# Designing a minibinder for an archaeal luciferase domain-containing protein

The binder covers a surface near the N-terminus of its target, a luciferase domain-containing protein from Archaea. There, a short helix presents methionine and leucine side chains among acidic ones, then leads through a loop into a strand. The binder has 64 residues and meets this surface with two helices.

Target sequence, possibly one domain of the full protein: MSLLDMIAGEMLLVPGVEMKDHGDEEIELHVGGKSFAHIHSPDRIELRLPRDLKEVMISQGTVSRSPEVHDREGWVILKLGPRPDLRHIMRILQQSYRFASATV

Starting binder sequence: NRRAIKRRMRQLKREFRAALRESHRTVAALHRGGIDSPEVKESFRARFQAIYDEYFALERELNA

Here is the predicted structure of the unmutated complex.
Amino acid sequence: MSLLDMIAGEMLLVPGVEMKDHGDEEIELHVGGKSFAHIHSPDRIELRLPRDLKEVMISQGTVSRSPEVHDREGWVILKLGPRPDLRHIMRILQQSYRFASATV
Amino acid sequence: NRRAIKRRMRQLKREFRAALRESHRTVAALHRGGIDSPEVKESFRARFQAIYDEYFALERELNA
Repeated sequence: MSLLDMIAGEMLLVPGVEMKDHGDEEIELHVGGKSFAHIHSPDRIELRLPRDLKEVMISQGTVSRSPEVHDREGWVILKLGPRPDLRHIMRILQQSYRFASATV
Repeated sequence: NRRAIKRRMRQLKREFRAALRESHRTVAALHRGGIDSPEVKESFRARFQAIYDEYFALERELNA
């Protein structure tokens, strides 16, 4: 059982969430036809966040800024350590989900 | 028996993937009906947890 399996087990219980499995430990999460998270296990998670939350988390060093085009769209990079905290990951994914859902 | 342990672990992975698809279909159907049921979600979480627990217990046994 992988980190991706556990994330899928939680996120697919959330209303309207769809998953696209790319293979190679890579999944993409959508709501209302909009991608809001891209998980590259075990390396990183890319997430869309509202601008003010994005800037706060970047300033705290908890996420990294994405390249310019993706940054304008609200994307950040959550790098995964050797012992990823699933509760923390799910909390951030929930924020991303709420943002994407609000814009559909 | 290591072969039997590995076979059961593969079966548990298949059961998890089937349960995951079932949970997604169920939640999607409820969502289309305007229903968000914590009870249904907790039922699926309990099923997932049971599969996780057995899988990781077998993994520990395999590596003992």

Every structure and binding outcome here comes from computation, and none from measurement. Each design applies one or more edits to the best binder so far, called the working design, and is compared with it.

## The end of the target helix

A design should bind at least as well as the working design. Does Lys41Val clear that bar? Yes, it is predicted to surpass it by a wide margin. On the binder's second helix, Lys41 hydrogen-bonds to the backbone of target Leu13, whereas valine packs against that leucine. Binder His31 also gains contact with target Gly16. A compact nonpolar side chain probably suits this spot better than a long, charged one. Lys41Val is carried forward.

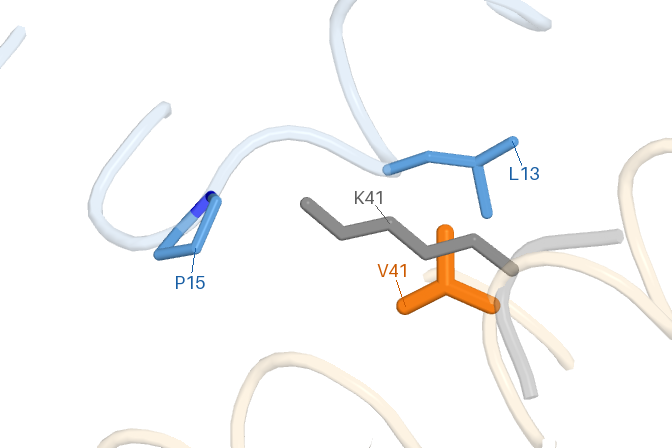
Lys41Val beside target Leu13 and Pro15, with the old side chain in gray, the new one in orange and target residues in blue. The close-ups each come from a single predicted structure, whose polar contacts are dashed; the discussion ignores those that don't recur across predictions.

## Along the target helix

Is Phe16Tyr with Val27Gly an upgrade over the working design? No, it is a large predicted downgrade. On the binder's first helix, Phe16 rests against target Met1 and Asp5, and Val27 against target Leu13. The edited binder cannot be placed reliably, so its contacts are unknown. Tyrosine adds a polar hydroxyl, while glycine removes a side chain and tends to loosen helices; either could be responsible.

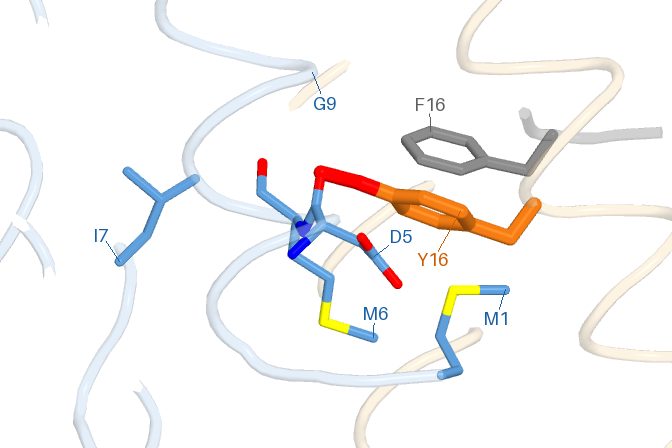
Phe16Tyr with target Met1, Asp5, Met6, Ile7 and Gly9.

What consequence does Leu20Pro with Tyr55Met have for binding? Predicted binding becomes much weaker. Leu20, midway along the binder's first helix, touches target Ala8 and Leu12. Tyr55, on the second, lies against target Met1 and hydrogen-bonds to its backbone. No dependable arrangement emerges after the edits. Proline may disrupt the helix and methionine lacks tyrosine's hydroxyl, but this design cannot separate the two effects.

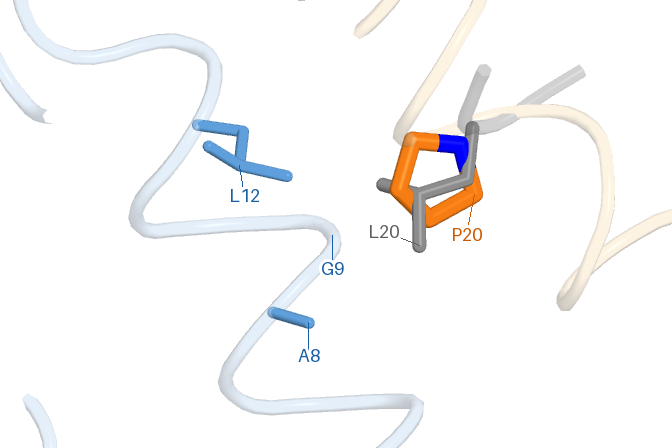
Leu20Pro with target Ala8, Gly9 and Leu12.

Does Phe44Ile at least match the working design? No, its predicted binding falls far short. Both side chains reach target Leu13 from the binder's second helix, but other contacts shift. Binder Phe48 moves from target Leu13 to Leu12, and binder His24 loses its hydrogen bond to target Glu18 while meeting target Met19. The larger, flatter phenylalanine may seat the helices in a way that isoleucine cannot.

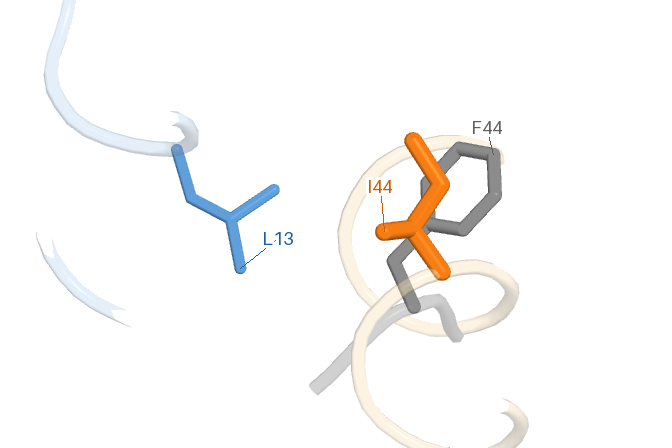
Phe44Ile beside target Leu13.

Is Lys13Tyr with Phe48Leu an upgrade? No, it is predicted to be a sideways move. On the binder's first helix, Lys13 only grazes target Met1. Tyrosine packs against target Met1, Asp5 and Asp24, hydrogen-bonding to Asp5 and the Asp24 backbone. On the second helix, Phe48 covers target Gly9 and Leu13, whereas leucine merely brushes target Met6 and Gly9.

Elsewhere, binder Arg17 gains a salt bridge to target Asp21, while binder Leu20 loses target Ala8, among other shifts. Gains from one edit may offset losses from the other. Neither is kept.

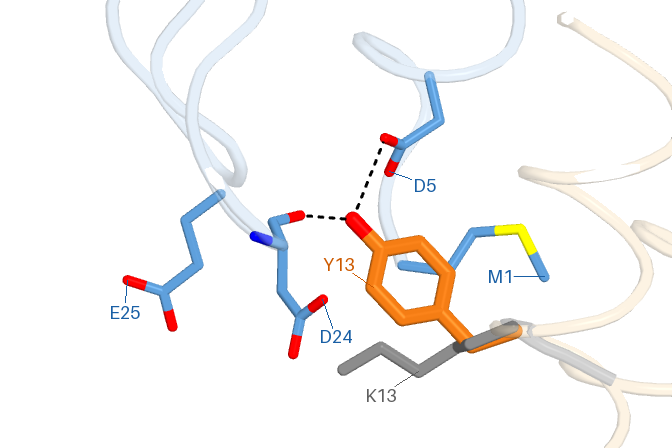
Lys13Tyr with target Met1, Asp5, Asp24 and Glu25, the old binder laid onto the new pose.

## The loop after the helix

What does His31Leu do to binding? Binding is predicted to become much weaker. Near the end of the binder's first helix, His31 lies against target Pro15 and Gly16. With leucine, the binder's placement is uncertain. Glycine leaves the loop's backbone exposed, and a flat ring may fit that shallow surface better than a branched side chain.

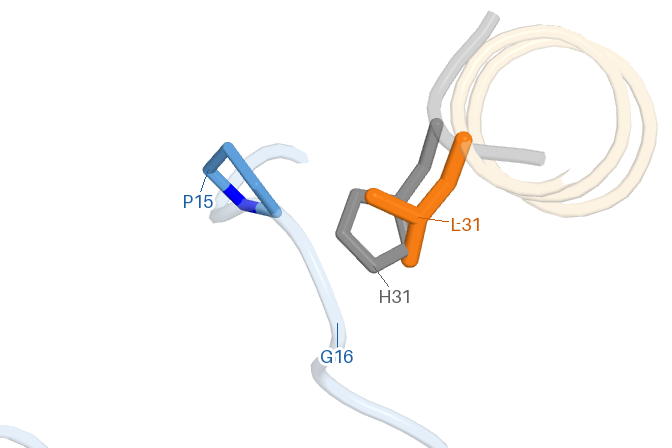
His31Leu beside target Pro15 and Gly16.

## The target's N-terminus

Does Lys13Ala hold the level of the working design? No, it falls far below it in predicted binding. Binder Lys13 makes only glancing contact with target Met1, and the alanine design yields no trustworthy complex, so the contacts do not explain the loss. The positive charge might help near this acidic surface, although the design containing an uncharged tyrosine here holds its ground.

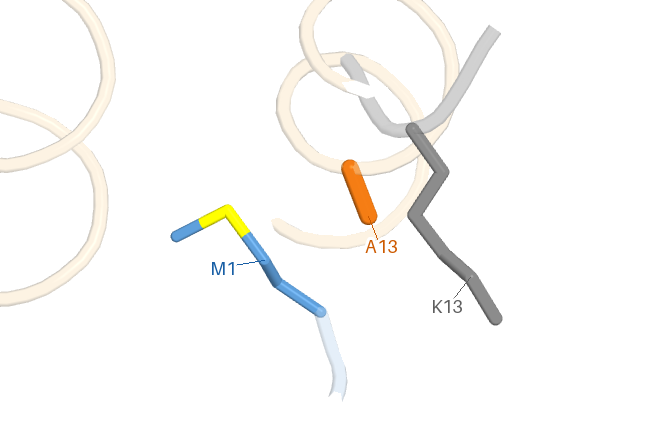
Lys13Ala beside target Met1.

Is Phe16Met with Tyr52Phe a step up? No, it is a large predicted step down. Binder Phe16 contacts target Met1 and Asp5, while Tyr52, on the second helix, contacts target Met1 and Met6. The new design's position is too uncertain to assign contacts. One edit trades a rigid ring for a flexible chain and the other removes a hydroxyl, and either could matter.

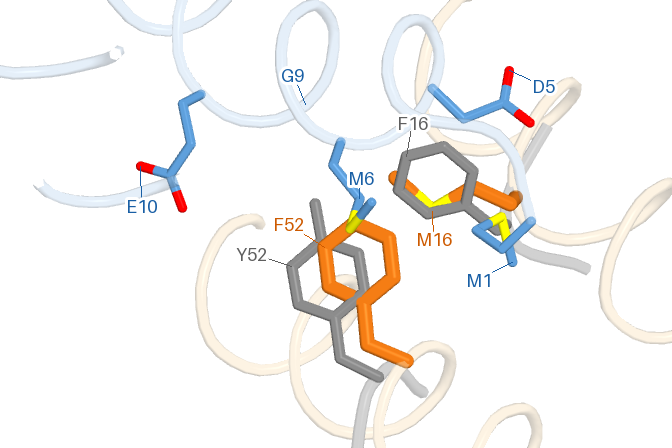
Tyr52Phe and Phe16Met with target Met1, Asp5, Met6, Gly9 and Glu10.

How does Tyr55Leu affect binding? Computed binding becomes much weaker. Binder Tyr55 both packs against target Met1 and hydrogen-bonds to its backbone, while the leucine design finds no reliable placement. Leucine is hydrophobic but shorter, and its side chain cannot form that bond. This suggests that tyrosine's reach, its hydroxyl or both are useful here.

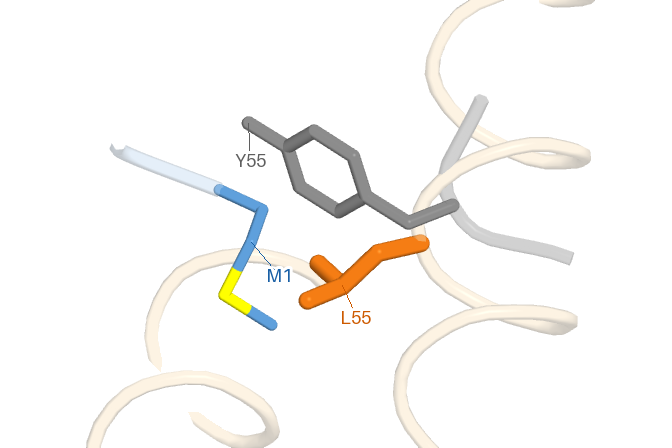
Tyr55Leu beside target Met1.

Is the Phe56Tyr design at least as good as the working design? No, it is predicted to fall well short. Late in the binder's second helix, Phe56 touches target Met1 and Met6. Tyrosine keeps the Met1 contact and adds a hydrogen bond to its backbone, but loses Met6. The added bond may not repay the lost packing and the cost of drawing a hydroxyl out of water.

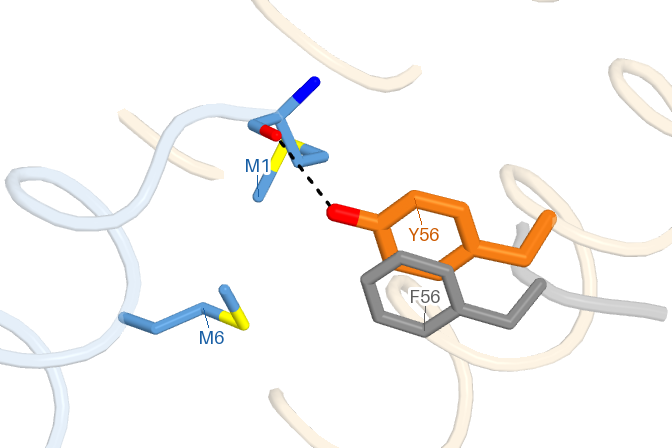
Phe56Tyr with target Met1 and Met6.

## Where the loop meets the strand

Is Ala19Leu with Ala28Leu an upgrade? Yes, it is a predicted upgrade. Neither alanine, both on the binder's first helix, has a lasting contact with the target. Leu19 has none either, but Leu28 reaches target Gly16 and Glu18. Binder Arg32 gains a salt bridge to target Glu18, and binder His24 switches its hydrogen bond from that glutamate to the backbone of target Val17.

Leu28 plausibly extends the packed surface, while Leu19 could support the binder's fold, so the credit belongs to the pair. Both join Lys41Val in the working design.

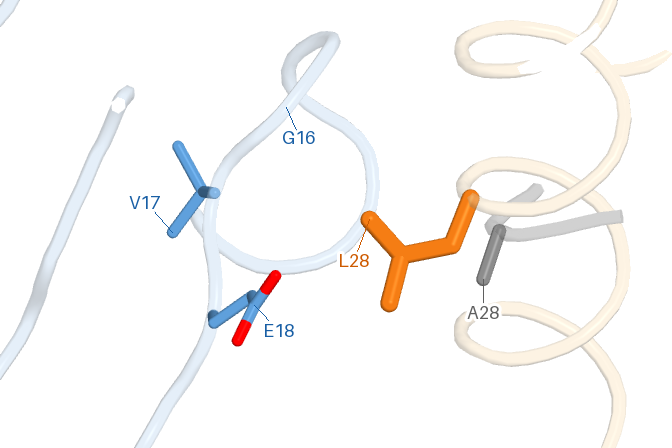
Ala28Leu with target Gly16, Val17 and Glu18.

## The face of the target helix

What consequence does Arg45Trp have? Predicted binding becomes much weaker. From the binder's second helix, Arg45 forms a salt bridge with target Glu10 and leans on target Leu13. The tryptophan design gives no well-defined complex. Arginine seems suited to this mixed surface, offering a charged tip to the acid and a hydrocarbon stem to the leucine, whereas tryptophan brings bulk without charge.

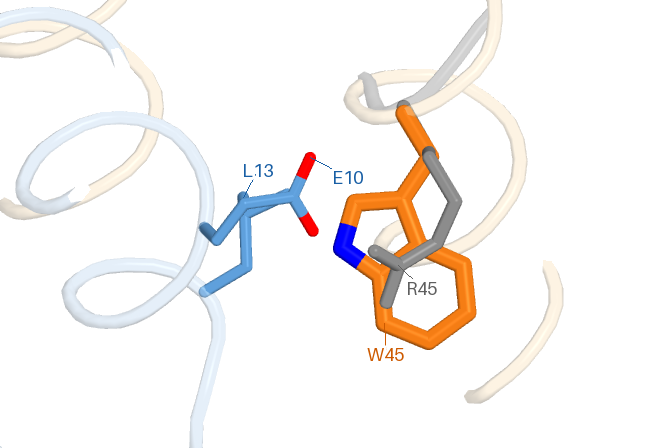
Arg45Trp with target Glu10 and Leu13, the variant laid onto the earlier design's pose.

With the two new leucines in place, does Phe44Ile clear the bar? No, its predicted binding again falls short, though by a more moderate margin. Isoleucine touches target Leu13 as phenylalanine does, and no other contacts change, so they leave the loss unexplained. The same direction in two backgrounds suggests that the ring's size or shape matters.

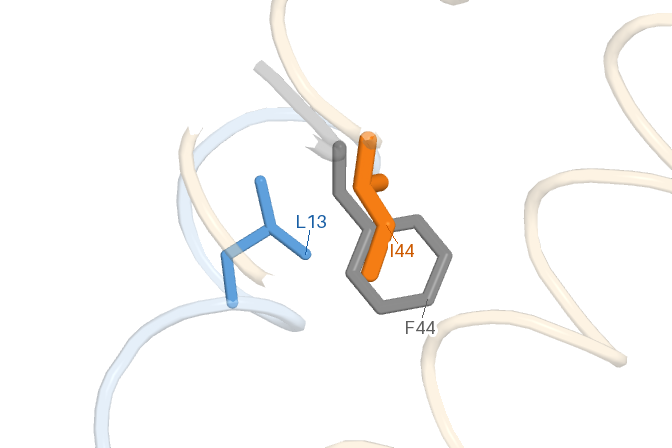
Phe44Ile next to target Leu13.

## Around the N-terminal methionines

Does Phe16Asn improve on the working design? No, it is a large predicted downgrade. Binder Phe16 spans target Met1 and Asp5, but asparagine reaches only Met1. Binder Leu20, Phe48 and Phe56 also lose their respective contacts with target Ala8, Leu13 and Met1. Binder Lys13 gains packing on target Met1, and binder Arg17 a salt bridge to target Asp21, apparently without compensating. The large ring probably supports packing beyond its own neighbors.

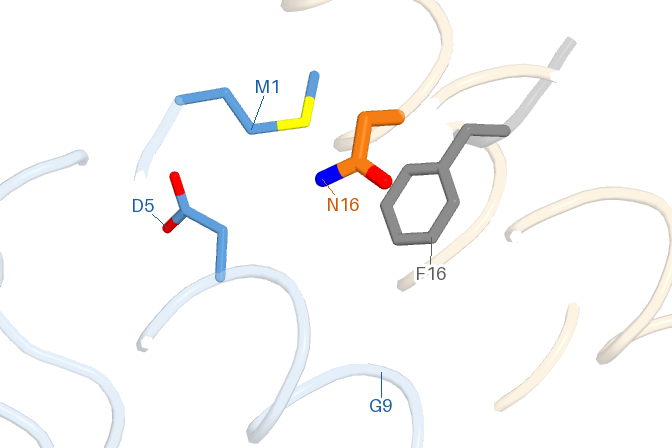
Phe16Asn with target Met1, Asp5 and Gly9.

What happens to binding with Tyr52Val and Phe56Trp? It is predicted to weaken. Both original binder rings contact target Met1 and Met6. Valine retains only Met6, and tryptophan makes no consistent target contact. Valine may be too short and tryptophan too bulky, though their shares of the loss are unknown.

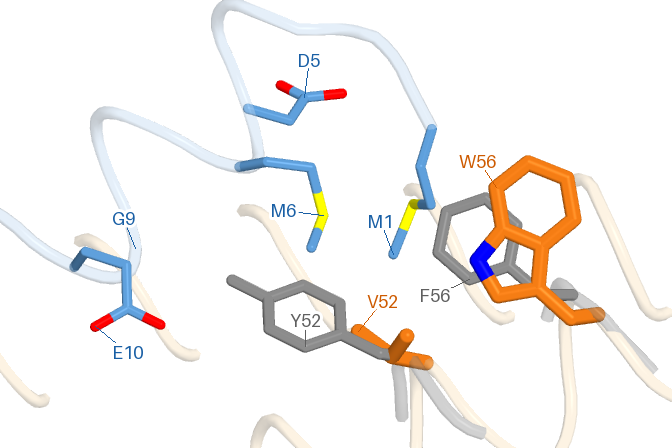
Tyr52Val and Phe56Trp with target Met1, Asp5, Met6, Gly9 and Glu10.

## The loop's proline and glycine

Does His31Phe meet the standard of the working design? Yes, and it is predicted to surpass it. Like histidine, phenylalanine lies against target Pro15 and Gly16. Binder Phe16 gains target Met6, binder Arg21 forms a salt bridge with target Asp21, and binder His24 moves its hydrogen bond from the backbone of target Val17 to that of Met19. Binder Tyr52 and Phe56 lose target Met1 and Met6, respectively.

Since leucine fares poorly here in an earlier background, hydrophobicity alone seems insufficient. The loop appears to prefer a flat ring, especially a nonpolar one. His31Phe is kept.

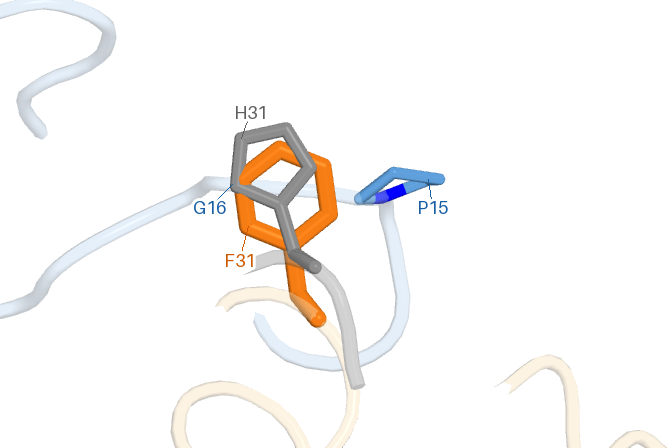
His31Phe beside target Pro15 and Gly16.

## The whole interface

The best design overall carries Ala19Leu, Ala28Leu, His31Phe and Lys41Val. Its predicted binding is far better than that of the starting design, and its interface is modelled with confidence.

Final binder sequence: NRRAIKRRMRQLKREFRALLRESHRTVLALFRGGIDSPEVVESFRARFQAIYDEYFALERELNA

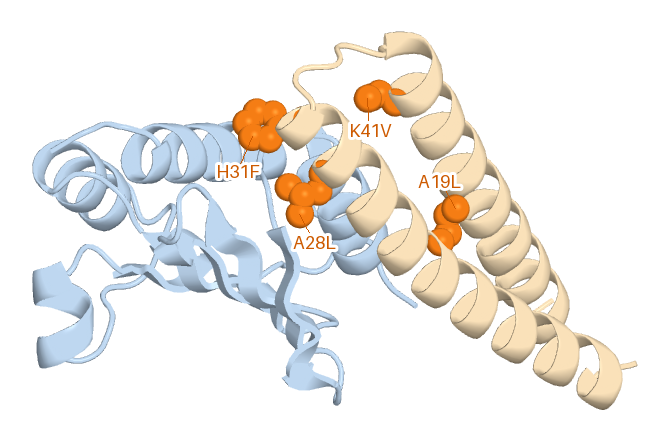
The final complex, with the target in pale blue, the binder in pale orange and side chains that differ from the start as orange spheres.

At the target's N-terminus, the predictions favor an aromatic cluster. Binder Phe16, Tyr52, Tyr55 and Phe56 together cover target Met1 and Met6, with Tyr55 bonding to the Met1 backbone. Along the target helix they favor nonpolar side chains: binder Leu20 on target Ala8 and Leu12, binder Phe48 on target Met6 and Gly9, and binder Val27, Val41 and Phe44 around target Leu13. At the loop they favor a nonpolar ring at binder position 31, along with Leu28, whose benefit is seen only together with Leu19.

Polar contacts border this core. In the final model, binder His24 bonds to the backbone of target Met19, and positive side chains meet the target's acids: binder Arg45 with Glu10, Arg32 with Glu18, Arg21 with Asp21, and Lys13 and Arg17 with Glu25.

The predictions disfavor the nonaromatic replacements tried at binder positions 16, 31, 44 and 55, as well as alanine at 13, tryptophan at 45 and an added hydroxyl at 56. Proline or glycine in the first helix also looks risky, though each appears only alongside another edit.